# Mutating a nanobody against a DUF4160 domain-containing protein

Target, a DUF4160 domain-containing protein from Alphaproteobacteria: MPTVLTIRNIRVAIYTNDHPPPHVHALKGNQAEARFKLNCPEGPVELWDHEGFRLSELNEISAAITDHLGDICRKWREIHG

Starting nanobody (VHH), the binder: QVQLVESGGGLVQAGDSLRLSCAASGRTDSIKEMAWFRQAPGKEREFVAAIFWDGGDTYYADSVRGRFTISKDNAKNTVNLRMNSLKSEDTAIYYCAALDFILLLEEQIKRNAAYWGQGTQVTVSS

Here is the predicted structure of the unmutated complex.
């Protein structure tokens, strides 16, 4: 599962055995997980579901995905496309 | 369609409190997030506060944190904004917005809100 971003102890990854629509998983160890819908190529990045993250962390993750959205969408297409 | 109607605006003095309400009607079962924005003369519309319709998580612009409280009543399909310790800088038209998905970034909420109210004027005199 390719990592596309790391934010301190939070890893954002594309799962290779996933399916459309384009989305990523955010993981903080075994303590928290969230899924974000990318809406490639332009966004907006949507929160799909989450458990264990603080709202401030979700905002930070969403901003980071948004800042790199073009690269992440291209990587999704390379893996699934 | 969803219609949003704001109420509760008015003229108040600095330091006063005011409560805004936004009533949603129509096909409201799709609403996932509601937000307040405001627009002062000559400025762009800016984020004030948002609430997730399920779960009730809230977040605020830094300029209003600690003074304003967003809340909801799902049975009445309303969202409220309680504004305490009002300042002249809070003078603006306040708009209610609704989204049928959850966004976490203020500019994305502004750009992608599906529904807007007509606004209610809040004027804070010094």
């Amino acid at each position: 599962m390719p990592t596309v971003l790391t934010i301190r102890n939070i890893r954002v990854a594309i799962y290779t055995n996933d399916h459309p629509p384009p989305h990523v998983h955010a993981l903080k160890g075994n303590q928290a997980e969230a899924r974000f819908k990318l809406n490639c190529p332009e966004g907006p990045v949507e929160l799909w579901d989450h458990e264990g993250f603080r709202l401030s962390e979700l905002n930070e993750i969403s901003a980071a995905i948004t800042d790199h959205l073009g690269d992440i969408c291209r990587k999704w297409r390379e893996i699934h496309g | 369609q969803v219609q949003l109607v704001e109420s509760g605006g008015g003229l108040v003095q600095a330091g006063d409190s005011l409560r805004l309400s936004c009533a949603a009607s129509g096909r409201t079962d799709s609403i996932k997030e509601m937000a307040w924005f405001r627009q002062a003369p000559g400025k762009e519309r800016e984020f004030v506060a948002a609430i997730f319709w399920d779960g009730g998580d809230t977040y605020y612009a830094d300029s209003v944190r600690g003074r304003f409280t967003i809340s909801k009543d799902n049975a009445k399909n309303t969202v409220n904004l309680r504004m305490n310790s009002l300042k002249s800088e809070d003078t603006a038209i306040y708009y209610c917005a609704a989204l049928d998905f959850i966004l976490l970034l203020e500019e994305q909420i502004k750009r992608n809100a599906a529904y807007w109210g007509q606004g209610t004027q809040v004027t804070v005199s010094s």

The site on the target spans a loop (P44, V45), strand residues (F36, E46, L47, H50) and helical residues (L55, L58, N59, S62, A63, T66). Numbering runs sequentially along each chain and follows no antibody scheme. All structures and outcomes here are model predictions, and none comes from an experiment.

The starting binder meets this site mostly through CDR3. Its I102 forms a backbone-to-backbone hydrogen bond with target L47, while F101, L103, Q108 and N112 lie against target P44 or E46. Binder L104 and L105 reach the helical surface, and F52 and Y59 of CDR2 rest on target L55.

Each variant is built on and compared with the incumbent, the best design up to that point. Mutations always refer to the binder.

## I102V

I102V is expected to leave the complex with the target about as strong as before. Like isoleucine, valine at this CDR3 position makes the backbone hydrogen bond to target L47 and sits against that residue. Both side chains branch at the beta carbon and suit an extended backbone, and isoleucine's extra methyl group appears to add little. The starting design remains the incumbent.

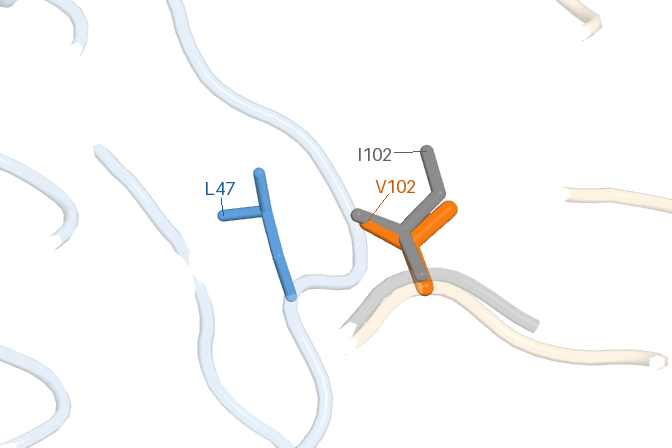
Binder mutation I102V beside target L47, with the old side chain in gray, the new one in orange and the target in blue. In every panel, a dashed line is a polar contact in that particular model; the text follows the consensus of the predictions, so the two can differ.

## Q108Y

Carrying Q108Y, the binder is predicted to bind far worse than the incumbent. The CDR3 glutamine lies against target P44, whereas the tyrosine variant has no reliable placement on the target. Aromatic rings often stack well on proline, but this one may be too bulky for the space beside the loop. The mutation is dropped.

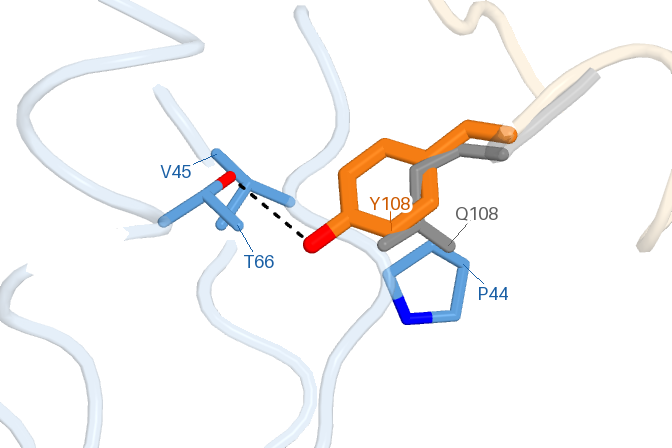
Binder mutation Q108Y with target P44, V45 and T66.

## L104Y

L104Y is predicted to be strongly unfavorable for binding. Binder L104 bridges the target's strand and helix, touching L47, L58, N59 and S62. With tyrosine, the model cannot settle on a bound arrangement. A long, rigid ring with a polar tip plausibly fits poorly where leucine nestles between other leucines, and L104 stays.

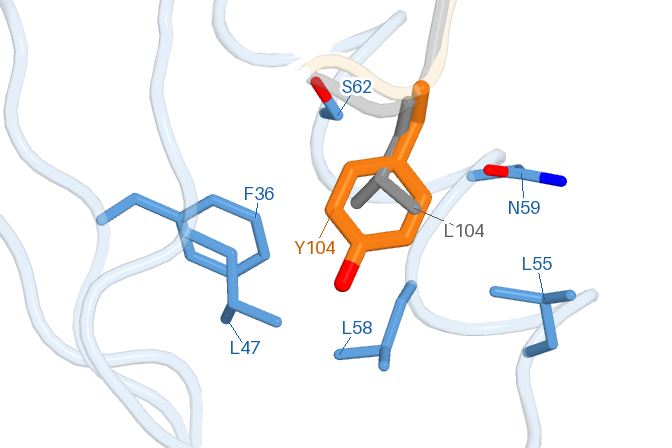
Binder mutation L104Y with target F36, L47, L55, L58, N59 and S62.

## L103I

Predicted binding after L103I is weaker. The CDR3 leucine rests on target P44 and E46, and the variant's position on the target is too uncertain to assign new contacts. The two side chains are isomers, so the loss probably reflects shape: isoleucine branches closer to the backbone. The incumbent is unchanged.

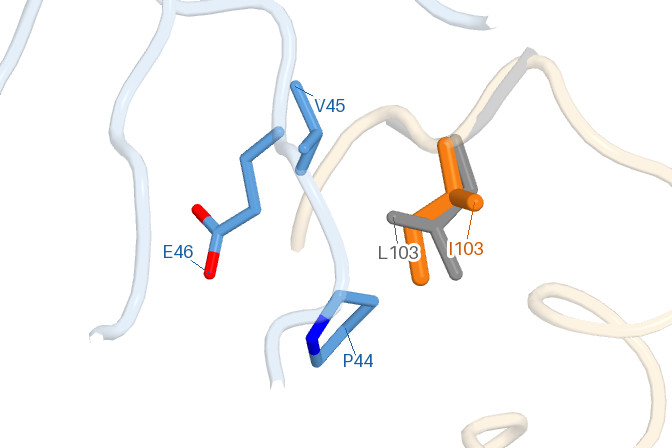
Binder mutation L103I with target P44, V45 and E46.

## I102L, L105N and I109L

Together, I102L, L105N and I109L are expected to weaken the complex. In the incumbent's CDR3, I102 pairs with target L47, L105 covers target S62, A63 and T66, and I109 makes no consistent contact. The variant yields no dependable model of the complex. Asparagine puts a polar amide where leucine covers the helix, which could be costly, but this variant cannot separate the three effects. It is set aside.

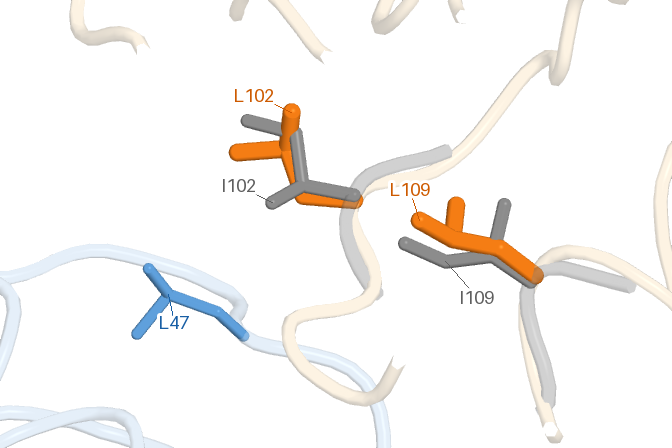
Binder mutations I102L and I109L with target L47.

## T58I, L104Y and Q108I

With T58I, L104Y and Q108I, the binder is predicted to bind far worse than the incumbent. Beforehand, T58 of CDR2 only grazes target L55, L104 spans strand and helix, and Q108 touches target P44. Afterward, no placement is trustworthy. L104Y causes a large predicted loss alone, so little can be learned about the two isoleucines, and all three mutations are dropped.

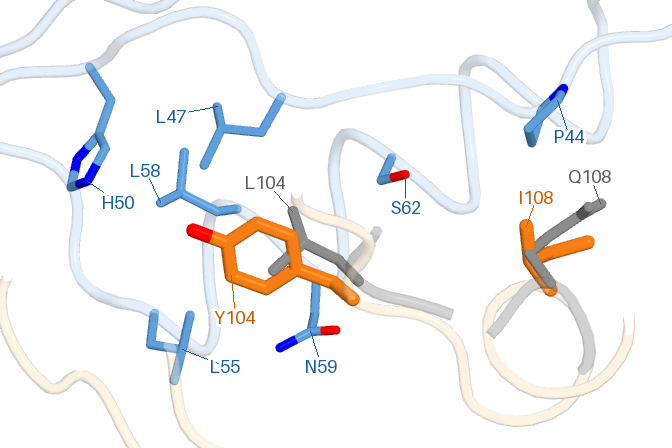
Binder mutations L104Y and Q108I, laid onto the incumbent's pose, with target P44, L47, H50, L55, L58, N59 and S62.

## I102V, L103R and L105F

The combination of I102V, L103R and L105F is computed to be highly unfavorable for binding. The original residues contact the target's loop, strand and helix, while the variant has no well-defined bound position. I102V is about neutral alone, which casts suspicion on the other two. Arginine could in principle pair with target E46, but it replaces a compact nonpolar group, and phenylalanine may crowd the helix. The incumbent stands.

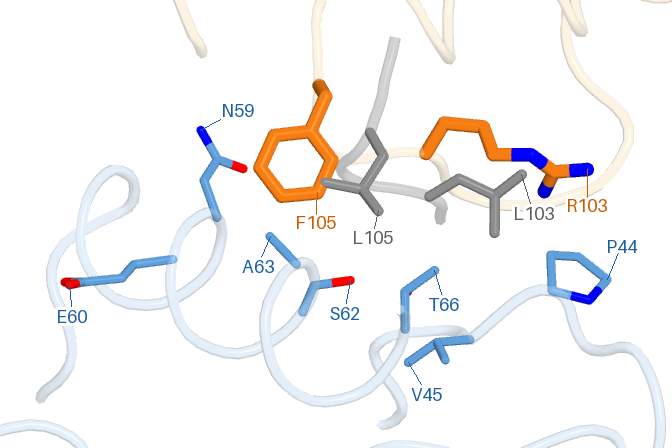
Binder mutations L105F and L103R with target P44, V45, N59, E60, S62, A63 and T66.

## F52V, F101Y and L104D

Modelled binding after F52V, F101Y and L104D is much weaker. In the incumbent, F52 rests on target L55, F101 on target E46, and L104 between strand and helix. The variant cannot be placed with confidence. Burying aspartate's charge against target L47 and L58 is a likely penalty, though the smaller side chain at 52 or the added hydroxyl at 101 may contribute. None is kept.

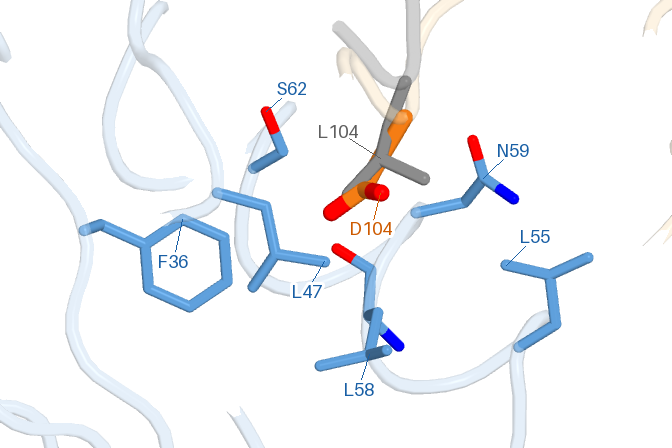
Binder mutation L104D, laid onto the incumbent's pose, with target F36, L47, L55, L58, N59 and S62.

## Y59F

Y59F is expected to strengthen the complex. The CDR2 ring lies against target L55 with or without its hydroxyl, and binder D57 now joins it there. Removing a polar group may let this part of CDR2 settle more closely around the target's leucine. This variant becomes the incumbent.

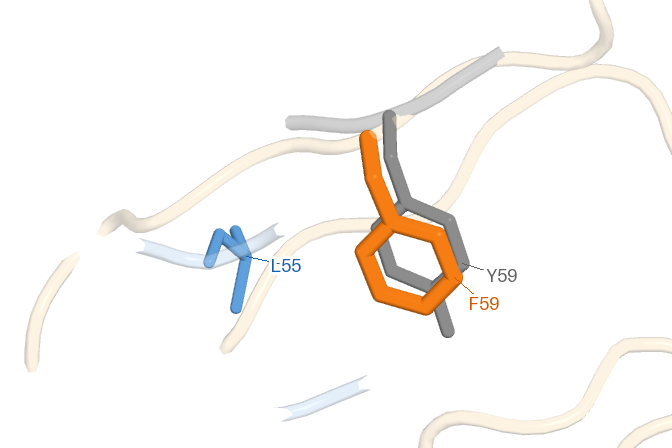
Binder mutation Y59F with target L55.

## I102L

Carrying I102L, the binder is predicted to bind far better than the incumbent. Leucine keeps both the backbone hydrogen bond and the packing with target L47, so the contacts alone do not explain the gain. Its branch lies farther from the backbone than that of isoleucine or valine, which may give a closer fit.

The earlier loss with I102L therefore probably comes from its companion mutations, although that variant also lacks Y59F. The new incumbent carries Y59F and I102L.

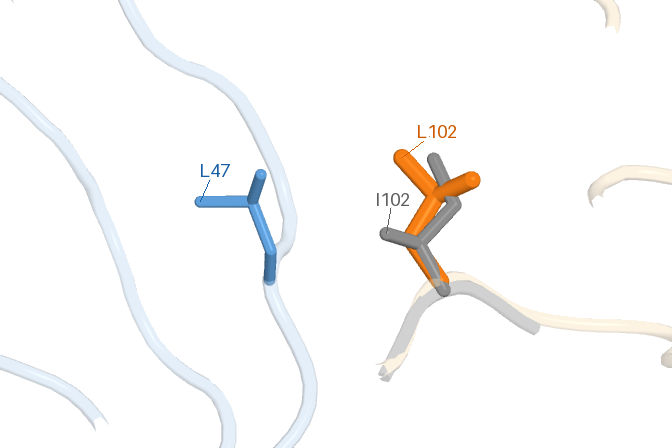
Binder mutation I102L with target L47.

## L103I on the Y59F, I102L background

Here L103I is predicted to be strongly unfavorable for binding. Leucine touches both target P44 and E46, while isoleucine holds on to P44 and loses E46. Moving the branch toward the backbone seems to leave the side chain unable to span loop and strand. This agrees with the earlier L103I result, and leucine stays.

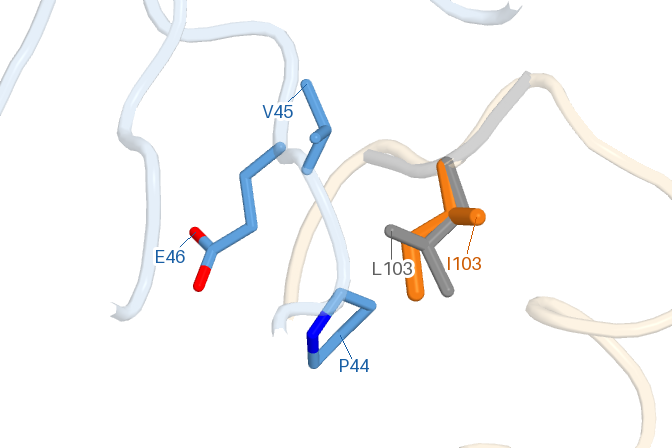
Binder mutation L103I with target P44, V45 and E46.

## F101V, L102V and L105M

Predicted binding after F101V, L102V and L105M is weaker. V101 still touches target E46, and V102 keeps its hydrogen bond and packing with target L47. M105 retains target A63 and T66 but gives up S62, and binder L104 loses a contact that it has in the incumbent, with target L55.

Since valine performs like isoleucine at 102, giving up leucine there may account for much of the loss. A looser fit on the helix could add to it. The variant is discarded.

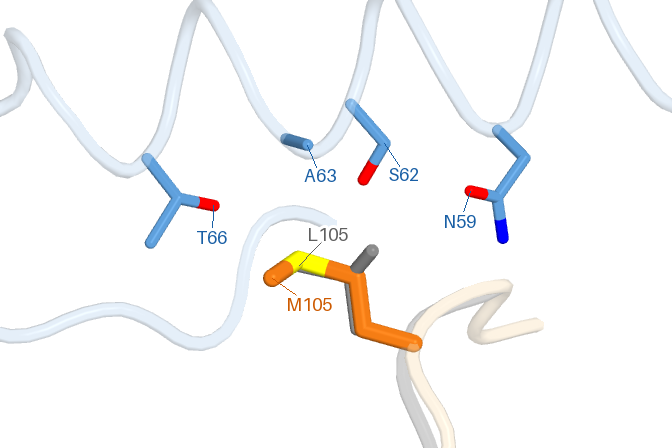
Binder mutation L105M with target N59, S62, A63 and T66.

## L104Y on the Y59F, I102L background

L104Y is expected to weaken this complex greatly. In the incumbent, binder L104 lies against target L47, L55, L58, N59 and S62, and its backbone forms a hydrogen bond to N59. Tyrosine again leaves the bound arrangement unresolved. The improvements elsewhere apparently do not make room for the ring, and the incumbent is retained.

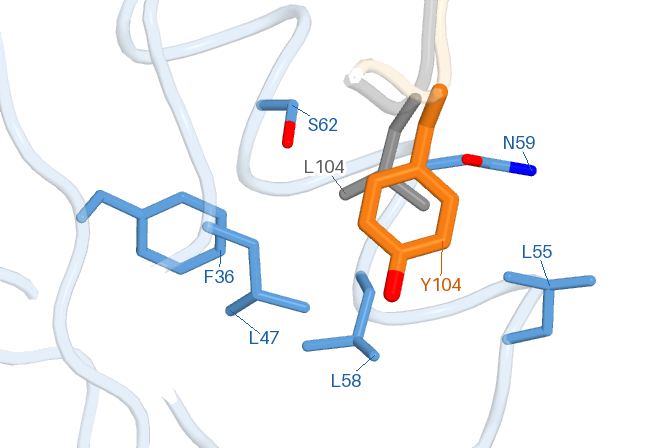
Binder mutation L104Y with target F36, L47, L55, L58, N59 and S62.

## L104I

Carrying L104I, the binder is computed to bind far worse than the incumbent. Isoleucine still touches target L47, L58 and N59, but the contacts with L55 and S62 disappear, along with the hydrogen bond to N59. Binder F52 also loses target L55. Matching leucine's size and hydrophobicity seems insufficient here, and the altered shape may disturb CDR2 as well. L104 stays.

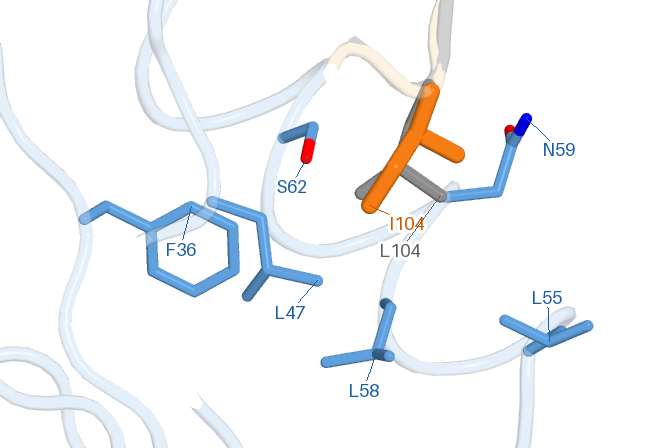
Binder mutation L104I with target F36, L47, L55, L58, N59 and S62.

## N112T

N112T is predicted to be unfavorable for binding. Threonine at this CDR3 position touches target P44 as asparagine does, and binder Q108 even gains a hydrogen bond to target T66. These contacts do not account for the loss, and they show that an added hydrogen bond need not mean a better design. N112 is kept.

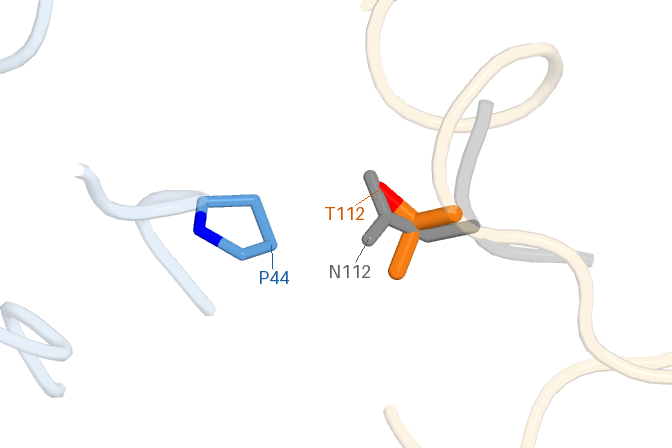
Binder mutation N112T with target P44.

## T58S, F101K and Q108D

Predicted binding after T58S, F101K and Q108D is stronger. Each position keeps its partner: S58 brushes target L55, K101 lies against target E46, and D108 against target P44. Lysine's positive charge may complement E46, although the modelled contact is packing and not a salt bridge. Aspartate is compact, consistent with the idea that tyrosine is too large at 108. No mutation can be credited individually, and all three pass into the incumbent.

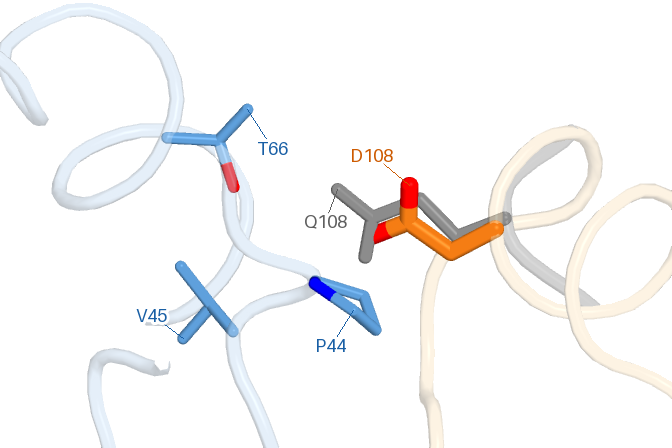
Binder mutation Q108D with target P44, V45 and T66.

## The resulting design

The best design overall carries T58S, Y59F, F101K, I102L and Q108D. It is predicted to bind far better than the starting nanobody, and its interface is modelled with confidence.

Final sequence: QVQLVESGGGLVQAGDSLRLSCAASGRTDSIKEMAWFRQAPGKEREFVAAIFWDGGDSFYADSVRGRFTISKDNAKNTVNLRMNSLKSEDTAIYYCAALDKLLLLEEDIKRNAAYWGQGTQVTVSS

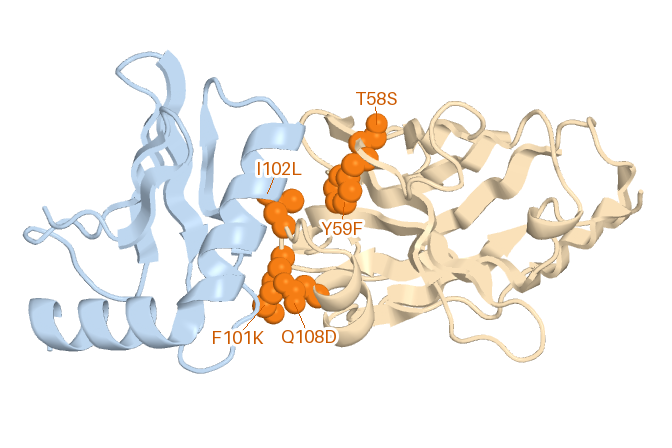
The whole final complex, with the target in pale blue, the binder in pale orange and the side chains that differ from the start as orange spheres.

## What this target wants from a binder

The predictions favor a run of leucines at binder positions 102 to 105. L102 pairs with target L47 through its backbone and outperforms isoleucine, L103 spans target P44 and E46, and L104 lies among target L47, L55, L58, N59 and S62. L105 covers target S62, A63 and T66, though its replacements are tested only in combinations, all predicted to bind worse.

Around this core, the predictions favor aromatic CDR2 residues against target L55, with phenylalanine preferred to tyrosine at 59. In the final design, binder D57 also touches L55, and F52 reaches both L55 and target L47. The edge of the site accepts polar side chains: binder K101 beside target E46, and binder D108 and N112 beside target P44.

The predictions disfavor isoleucine at 103 or 104, tyrosine at 104 or 108, and threonine at 112. Charged residues within the leucine run also look risky, though they appear only alongside other mutations. At the center of this site, side-chain shape seems to matter enough that even a swap between leucine and isoleucine can greatly change predicted binding.